The target is a bacterial VOC family protein.

Target sequence: MRILEHCFRVHADPDHFDEAIAFYEALQGVACARRLTIAETGVRVARIGGVLLLSGTEEQLAPARPVAAIFYVDALDEAAAWLTARGAGILRAPRAVTGGANLLARHPDGLVVEYFEAASARRQGQSS

Starting binder sequence: NPFDVKANKREVKKILKKAKSDFHKKLIRKALALLDEVEKAGELTDEQEASLRSLIIAIYDFKEAEKMKAFEENN

Computed backbone of the complex, before any changes:
């Protein structure tokens, strides 16, 4: 498996979404690449360079709050096996989600990380 | 993978009994209302299935978050 890219996860109150975007645009010298609202929860999401910013109330952000980072991978099942073999805990097993699949892991050092395999980034032929 | 309306209704009801936050309960009740509607109609549209799958994913995420918070409070 390969780590294709990663982002730090940053969380903000609803009133601070635009302010946080502006801060991370200035810090990294890049424009916000994408904004969206998660329809089911109302959480707003922005990608700014190496930052994935989530904004919402404390209740809305409850599942996101513990997650420090997201790693994008080309083979999620291989990532799960690699993590398990090296003493990480799988907090949520690989599952299908919109646009791909994810898992949640706690690294041996305590860091909580989401691993996401986009359907478009899935390594073709590796499974065969 | 076919969407099993009856099985998901059963599982979501179990989660509701243990849910802690009002927002988590709200998502669960929304999913139950849609599951009831689909069950009575005897049909599941592609849009209803997509909404239910997304809602159920969110419901499990809140369940896991409440589990993690409980473990941290007991440290």

Nothing here is measured in the lab: every structure and every effect is a computational prediction.

## Mutant 1: F62P

Each mutant is made from the template, the best design so far, which at first is the starting binder. Its F62, on helix 3, packs against target Q60 and P63. F62P greatly weakens predicted binding, leaving no reliable pose. Proline removes the aromatic ring and tends to disrupt helices, and either could be responsible.

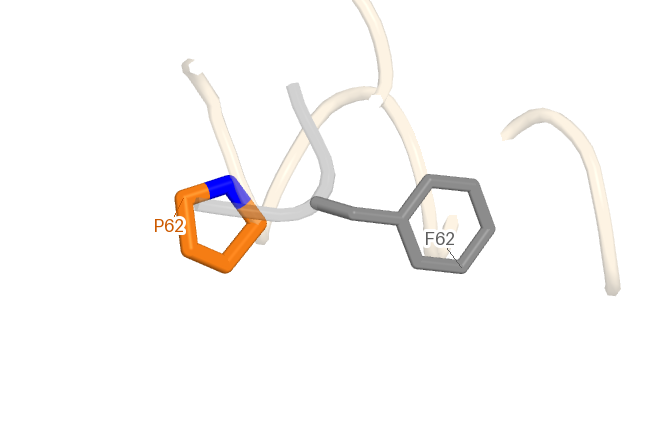
F62P, with the old binder laid onto the new pose, the old side chain gray and the new one orange; target residues, blue in other close-ups, are too distant to draw. These views use one predicted model apiece and draw its polar contacts as dashes; only those that persist from model to model count as bonds in the text.

## Mutant 2: F23S

Binder F23, on helix 2, lies against target T41, E59 and Q60. The model suggests that F23S leaves affinity far lower than before. The binder can no longer be placed with confidence, probably because serine is too small and polar to cover this patch.

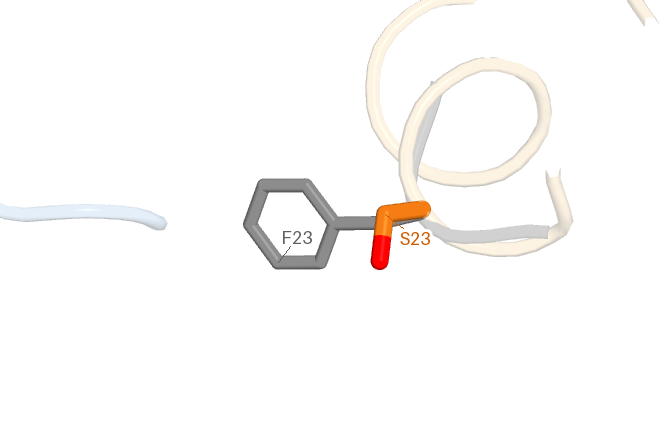
F23S, with the old binder overlaid on the new pose and no target residue near enough to draw.

## Mutant 3: D61L

Binder D61, on helix 3, touches target P63 and forms salt bridges with target R92 and R95. With D61L in place, the target is predicted to be engaged far worse than by the template. The new pose is uncertain. Leucine is roughly similar in shape but cannot pair with arginine, which points to the lost charge.

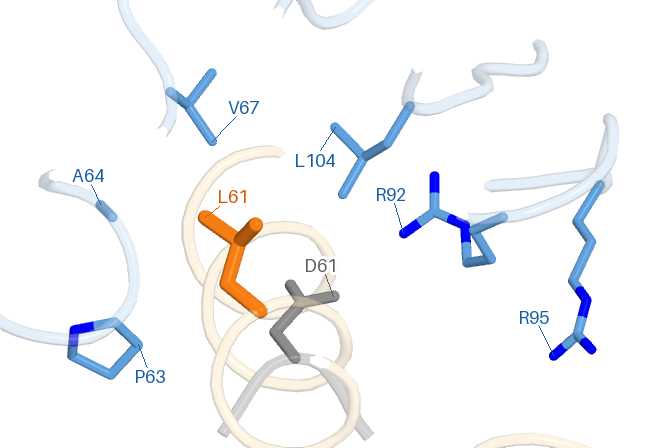
D61L with target P63, A64, V67, R92, R95 and L104.

## Mutant 4: S54G

Binder S54, on helix 3, rests against target E40. Incorporating S54G is expected to boost affinity, and this mutant becomes the template. Glycine only grazes E40, so no added contact explains the gain, though removing the side chain may ease crowding.

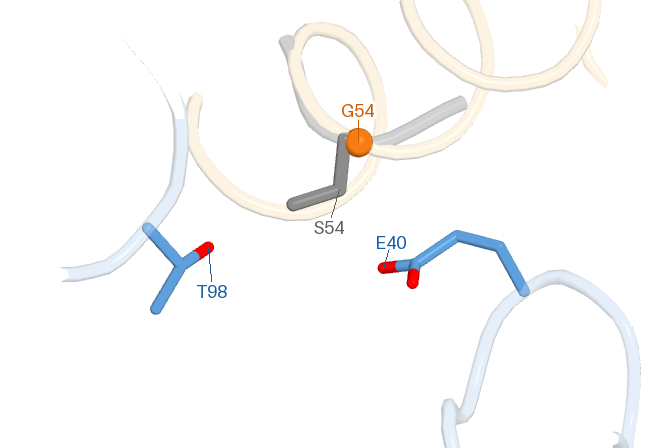
S54G with target E40 and T98.

## Mutant 5: D61H+E64P

Binder D61 pairs with target R92 and R95, while E64, a turn along the same helix, just brushes target L91. D61H+E64P sharply weakens predicted binding, and no dependable pose emerges. Histidine gives up the negative charge and proline may distort the helix, but their effects cannot be separated here.

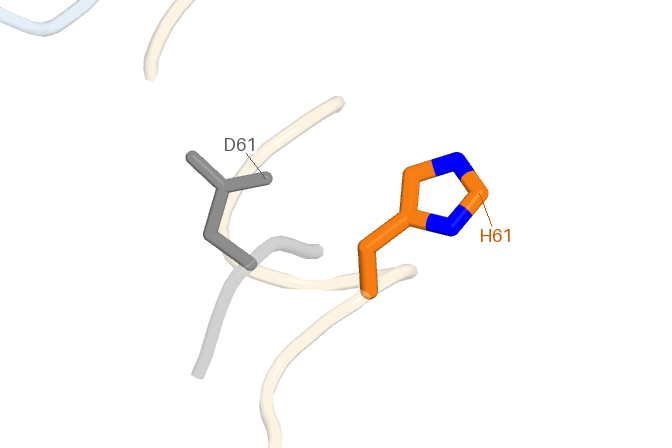
D61H, with the old binder overlaid on the new pose and no target residue within drawing range.

## Mutant 6: F23I

The ring of binder F23 covers target T41, E59 and Q60. The model suggests that F23I leaves affinity about where it was, and the template keeps F23.

Isoleucine reaches the same residues and adds a backbone hydrogen bond to E59. Binder S21 and D22 also gain contacts with target E59, and binder L27 with target E40, without a net benefit. Set beside serine, this suggests that position 23 needs hydrophobic bulk, though not necessarily a ring.

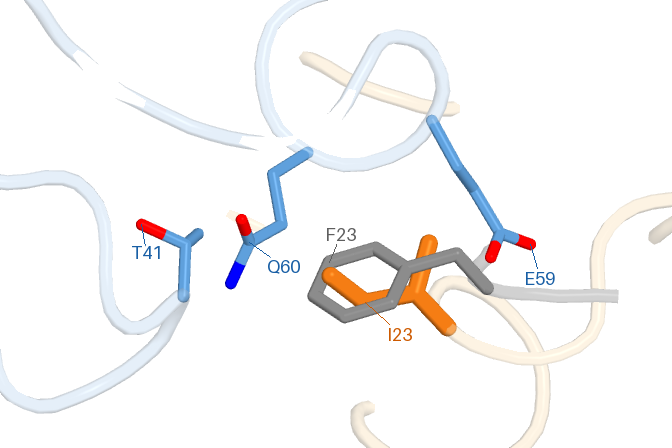
F23I with target T41, E59 and Q60.

## Mutant 7: F62V

Binder F62 sits against target Q60 and P63. With F62V in place, modelled engagement is far poorer than with the template, and the pose is unresolved. Hydrophobicity alone seems insufficient: valine has less reach than phenylalanine, and its β-branching suits helices less well.

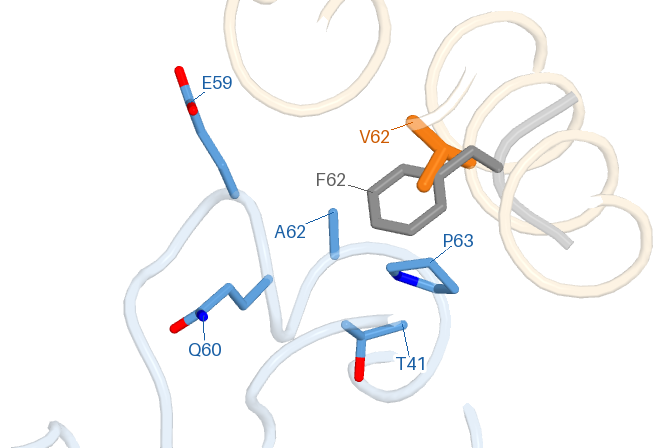
F62V with target T41, E59, Q60, A62 and P63.

## Mutant 8: I57L

Binder I57, on helix 3, contacts target V97. Incorporating I57L is not expected to alter affinity appreciably, so the template is unchanged. Leucine keeps V97 and also reaches target R95, but a nonpolar contact with this arginine apparently adds little.

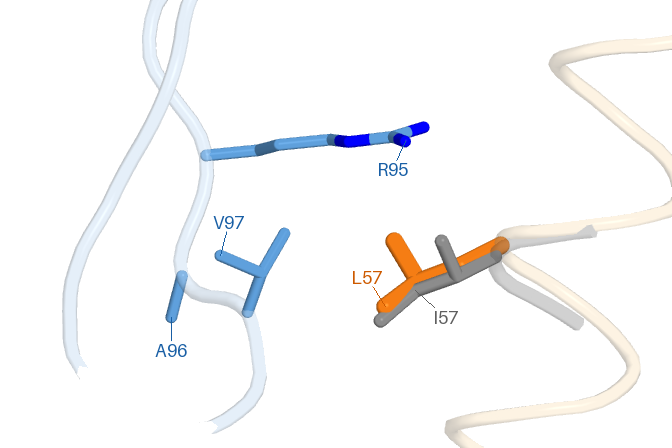
I57L with target R95, A96 and V97.

## Mutant 9: L27T+F62V

Binder L27, on helix 2, skims target E40 and T41, while binder F62 meets target Q60 and P63. L27T+F62V greatly weakens predicted binding and gives no trustworthy pose. F62V alone already causes such a loss, so we learn only that L27T does not rescue it.

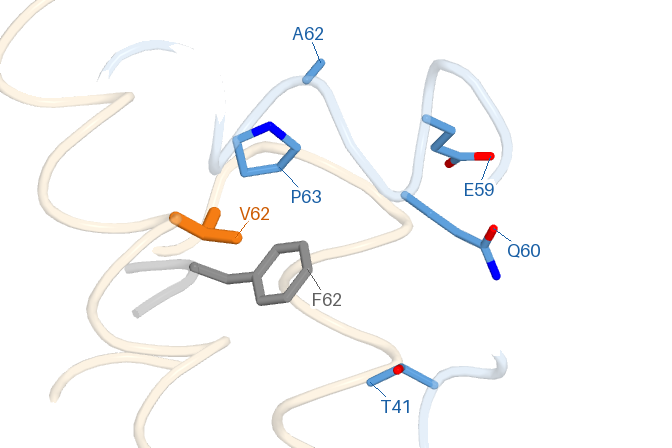
F62V in the double mutant, with target T41, E59, Q60, A62 and P63.

## Mutant 10: A65L

Binder A65, on helix 3, packs against target P63. The model suggests that A65L leaves affinity lower than before, so alanine stays. Leucine touches target A62 as well as P63, and these contacts do not explain the loss. Perhaps a small side chain lets the helix sit closer.

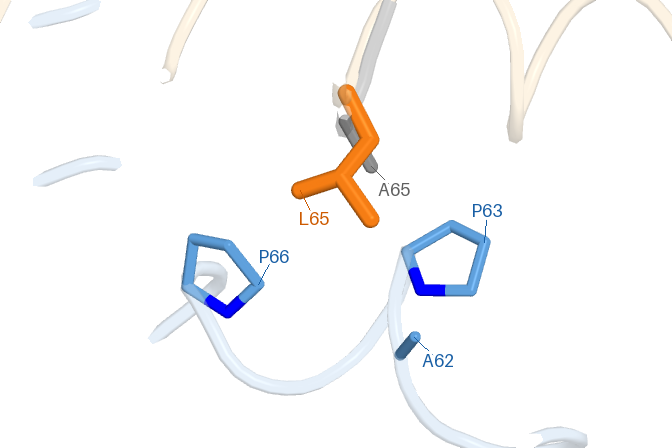
A65L with target A62, P63 and P66.

## Mutant 11: F23E+F62Y

Binder F23 contacts target T41, E59 and Q60, and binder F62 contacts target Q60 and P63. With F23E+F62Y in place, the target is predicted to be engaged far worse than by the template, with no reliable placement. Glutamate would replace hydrophobic packing with a negative charge beside target E59. That is a plausible cause, although this mutant isolates neither substitution.

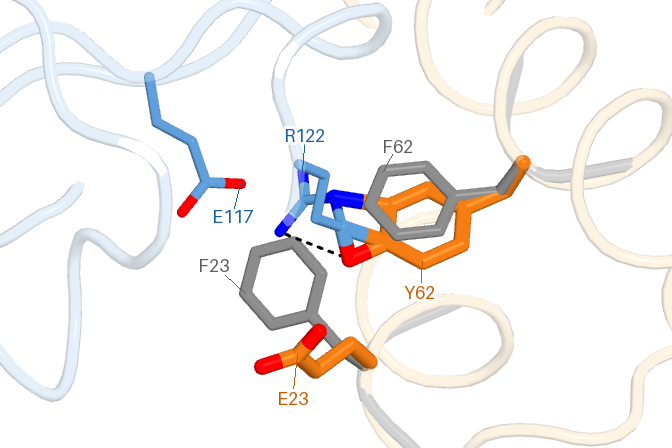
F23E+F62Y, with the old binder overlaid on the new pose and target E117 and R122 drawn.

## Mutant 12: G54Y+D61W

Binder G54 hardly touches target E40, whereas binder D61 contacts target P63, R92 and R95. Incorporating G54Y+D61W is expected to reduce affinity severely. The pose is too uncertain to interpret. Tyrosine adds bulk where trimming is favored, and tryptophan cannot form salt bridges, so either or both may be responsible.

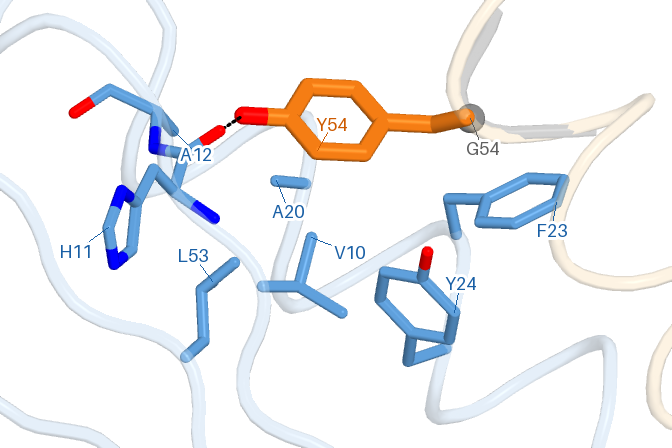
G54Y, with the old binder overlaid on the new pose and target V10, H11, A12, A20, F23, Y24 and L53 drawn.

## Mutant 13: F62L+E64R

Binder F62 rests on target Q60 and P63, and binder E64 makes marginal contact with target L91. F62L+E64R greatly weakens predicted binding, leaving the placement in doubt. Leucine may be a poor replacement for a flat ring, and arginine may be repelled by nearby target R92. Neither is tested alone.

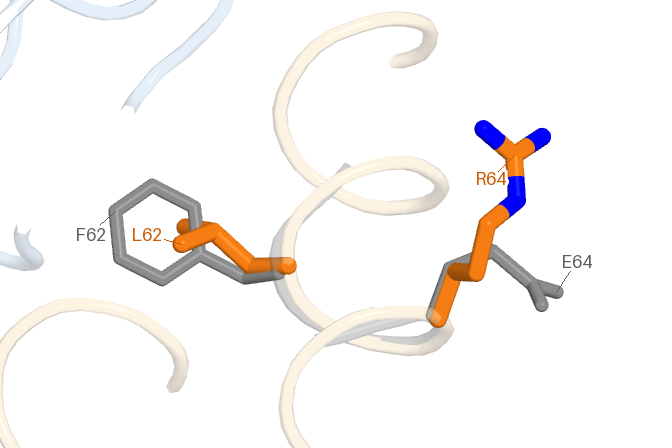
F62L+E64R, with the old binder overlaid on the new pose and no target residue close enough to show.

## Mutant 14: L55F

Binder L55, on helix 3, lies against target E40. The model suggests that L55F leaves affinity far lower than before, and no credible pose is found. The larger, rigid ring may fit poorly against E40 or disturb the binder's own packing.

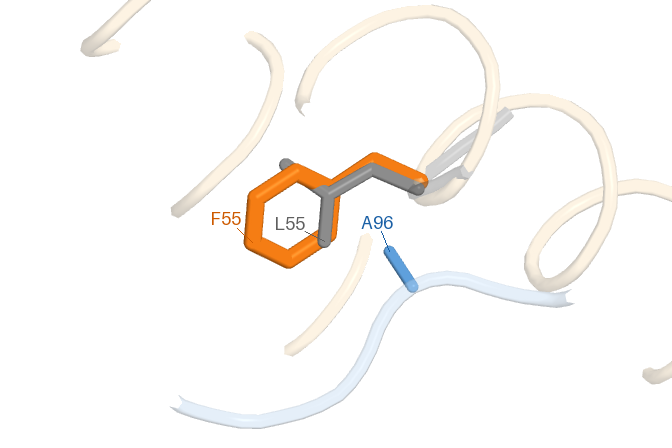
L55F, with the old binder overlaid on the new pose and target A96 drawn.

## Mutant 15: I57D

Binder I57 makes a hydrophobic contact with target V97. With I57D in place, the target is predicted to be engaged better than by the template, so I57D is carried forward with S54G.

Aspartate gives up V97 to pack against target R95 and form a salt bridge with it. Elsewhere, binder D22 gains a backbone hydrogen bond to target E59, and binder F62 reaches target T41. Since leucine also touches R95 without benefit, charge pairing is the likely source of the gain.

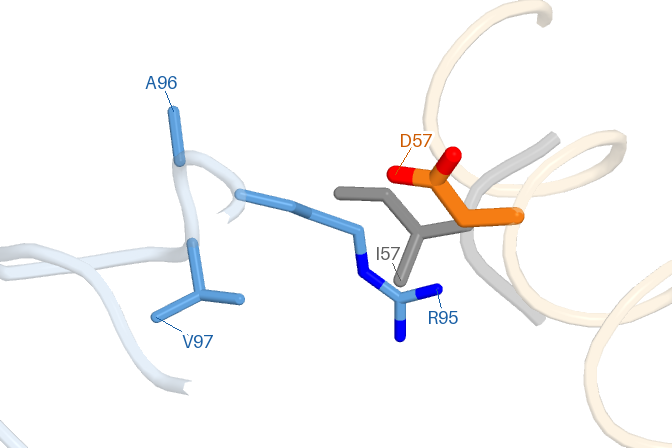
I57D with target R95, A96 and V97.

## Mutant 16: F62Y+F71E

Binder F62 now contacts target T41, Q60, A62 and P63, while binder F71 has no consistent contact with the target. F62Y+F71E improves predicted binding, and both substitutions enter the template.

Tyrosine keeps the packing against T41, Q60 and P63 and adds a hydrogen bond to the backbone of Q60. The backbone hydrogen bond to target E59 shifts from binder D22 to F23, and binder E71 finds no steady partner on the target. Keeping the ring while adding a hydroxyl is a reasonable explanation, but an indirect contribution from F71E cannot be excluded.

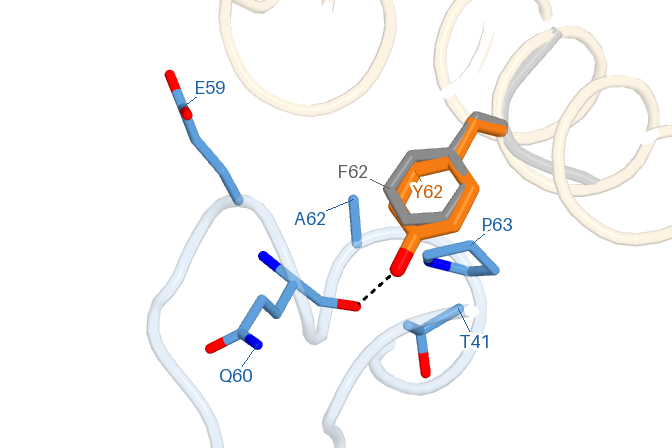
F62Y with target T41, E59, Q60, A62 and P63.

## Mutant 17: E64T

In this template, binder E64 makes no lasting contact with the target. Incorporating E64T is expected to leave affinity much the same, and it is not kept.

Threonine packs against target R92, while binder D57 gains contact with target V97 and hydrogen bonds to target T98. Meanwhile, target E59 loses its packing with binder S21, its hydrogen bond with the F23 backbone and its closeness to the like charge of D22. The gains and losses may roughly cancel.

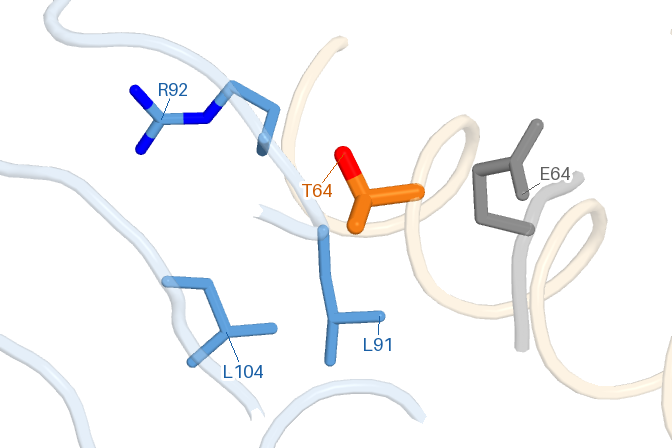
E64T with target L91, R92 and L104.

## Mutant 18: L27F

Binder L27 only brushes target E40. With L27F in place, modelled engagement is far worse than with the template, so leucine stays.

Phenylalanine packs against target E40 and T41, and binder D61 regains a salt bridge with target R92. However, binder S21 and the F23 backbone lose their contacts with target E59, and binder D22 is no longer close to it. E64T tolerates those same losses, so the contacts do not explain the drop. The larger ring may strain the seating of helix 2.

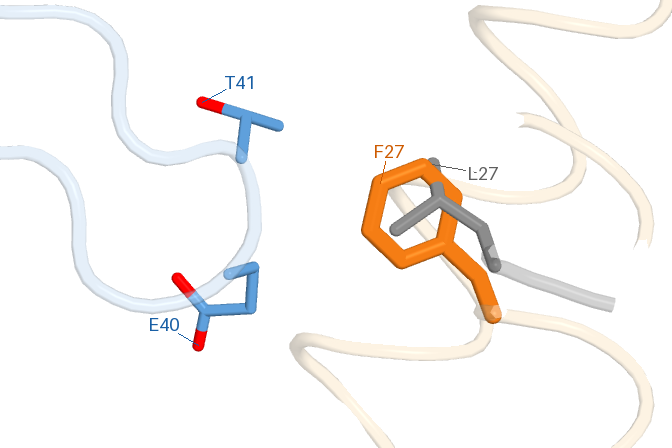
L27F with target E40 and T41.

## The final design

The best design overall is mutant 16, which carries S54G+I57D+F62Y+F71E. It is predicted to bind far better than the starting binder, with a confidently modelled interface.

Final binder sequence: NPFDVKANKREVKKILKKAKSDFHKKLIRKALALLDEVEKAGELTDEQEASLRGLIDAIYDYKEAEKMKAEEENN

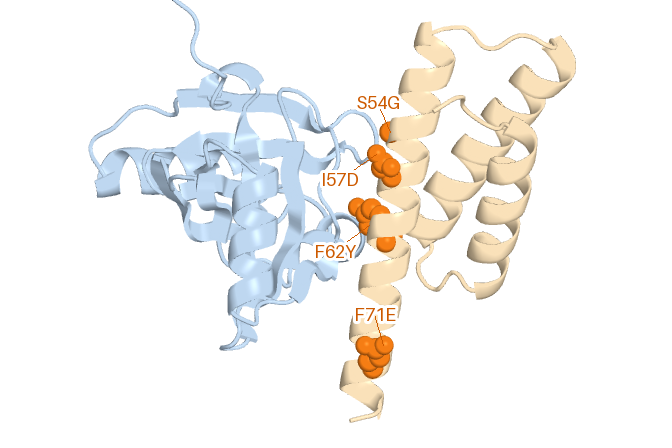
The whole final complex, with the target pale blue, the binder pale orange and the side chains that differ from the start as orange spheres.

## What this target wants from a binder

The predictions favor two anchors. The first covers target T41, E59, Q60 and P63, using a bulky hydrophobic side chain at binder position 23 (phenylalanine or isoleucine) and an aromatic ring at 62. Tyrosine there adds a hydrogen bond, although its benefit is seen only together with F71E. The second is electrostatic: aspartates at binder positions 57 and 61 pair with target R95.

Around these anchors, the predictions favor glycine at binder position 54, leucine at 27 and 55 beside target E40, and alanine at 65 against target A62 and P63. Binder M68 contacts target P66 but is untested.

They disfavor small or acidic residues at binder position 23, loss of the ring at 62, loss of the charge at 61, and added bulk at 27, 55 or 65. Proline along this stretch of helix 3 is probably best avoided too. On this surface, extra contacts alone do not raise predicted affinity, and matching size and charge appears to matter more.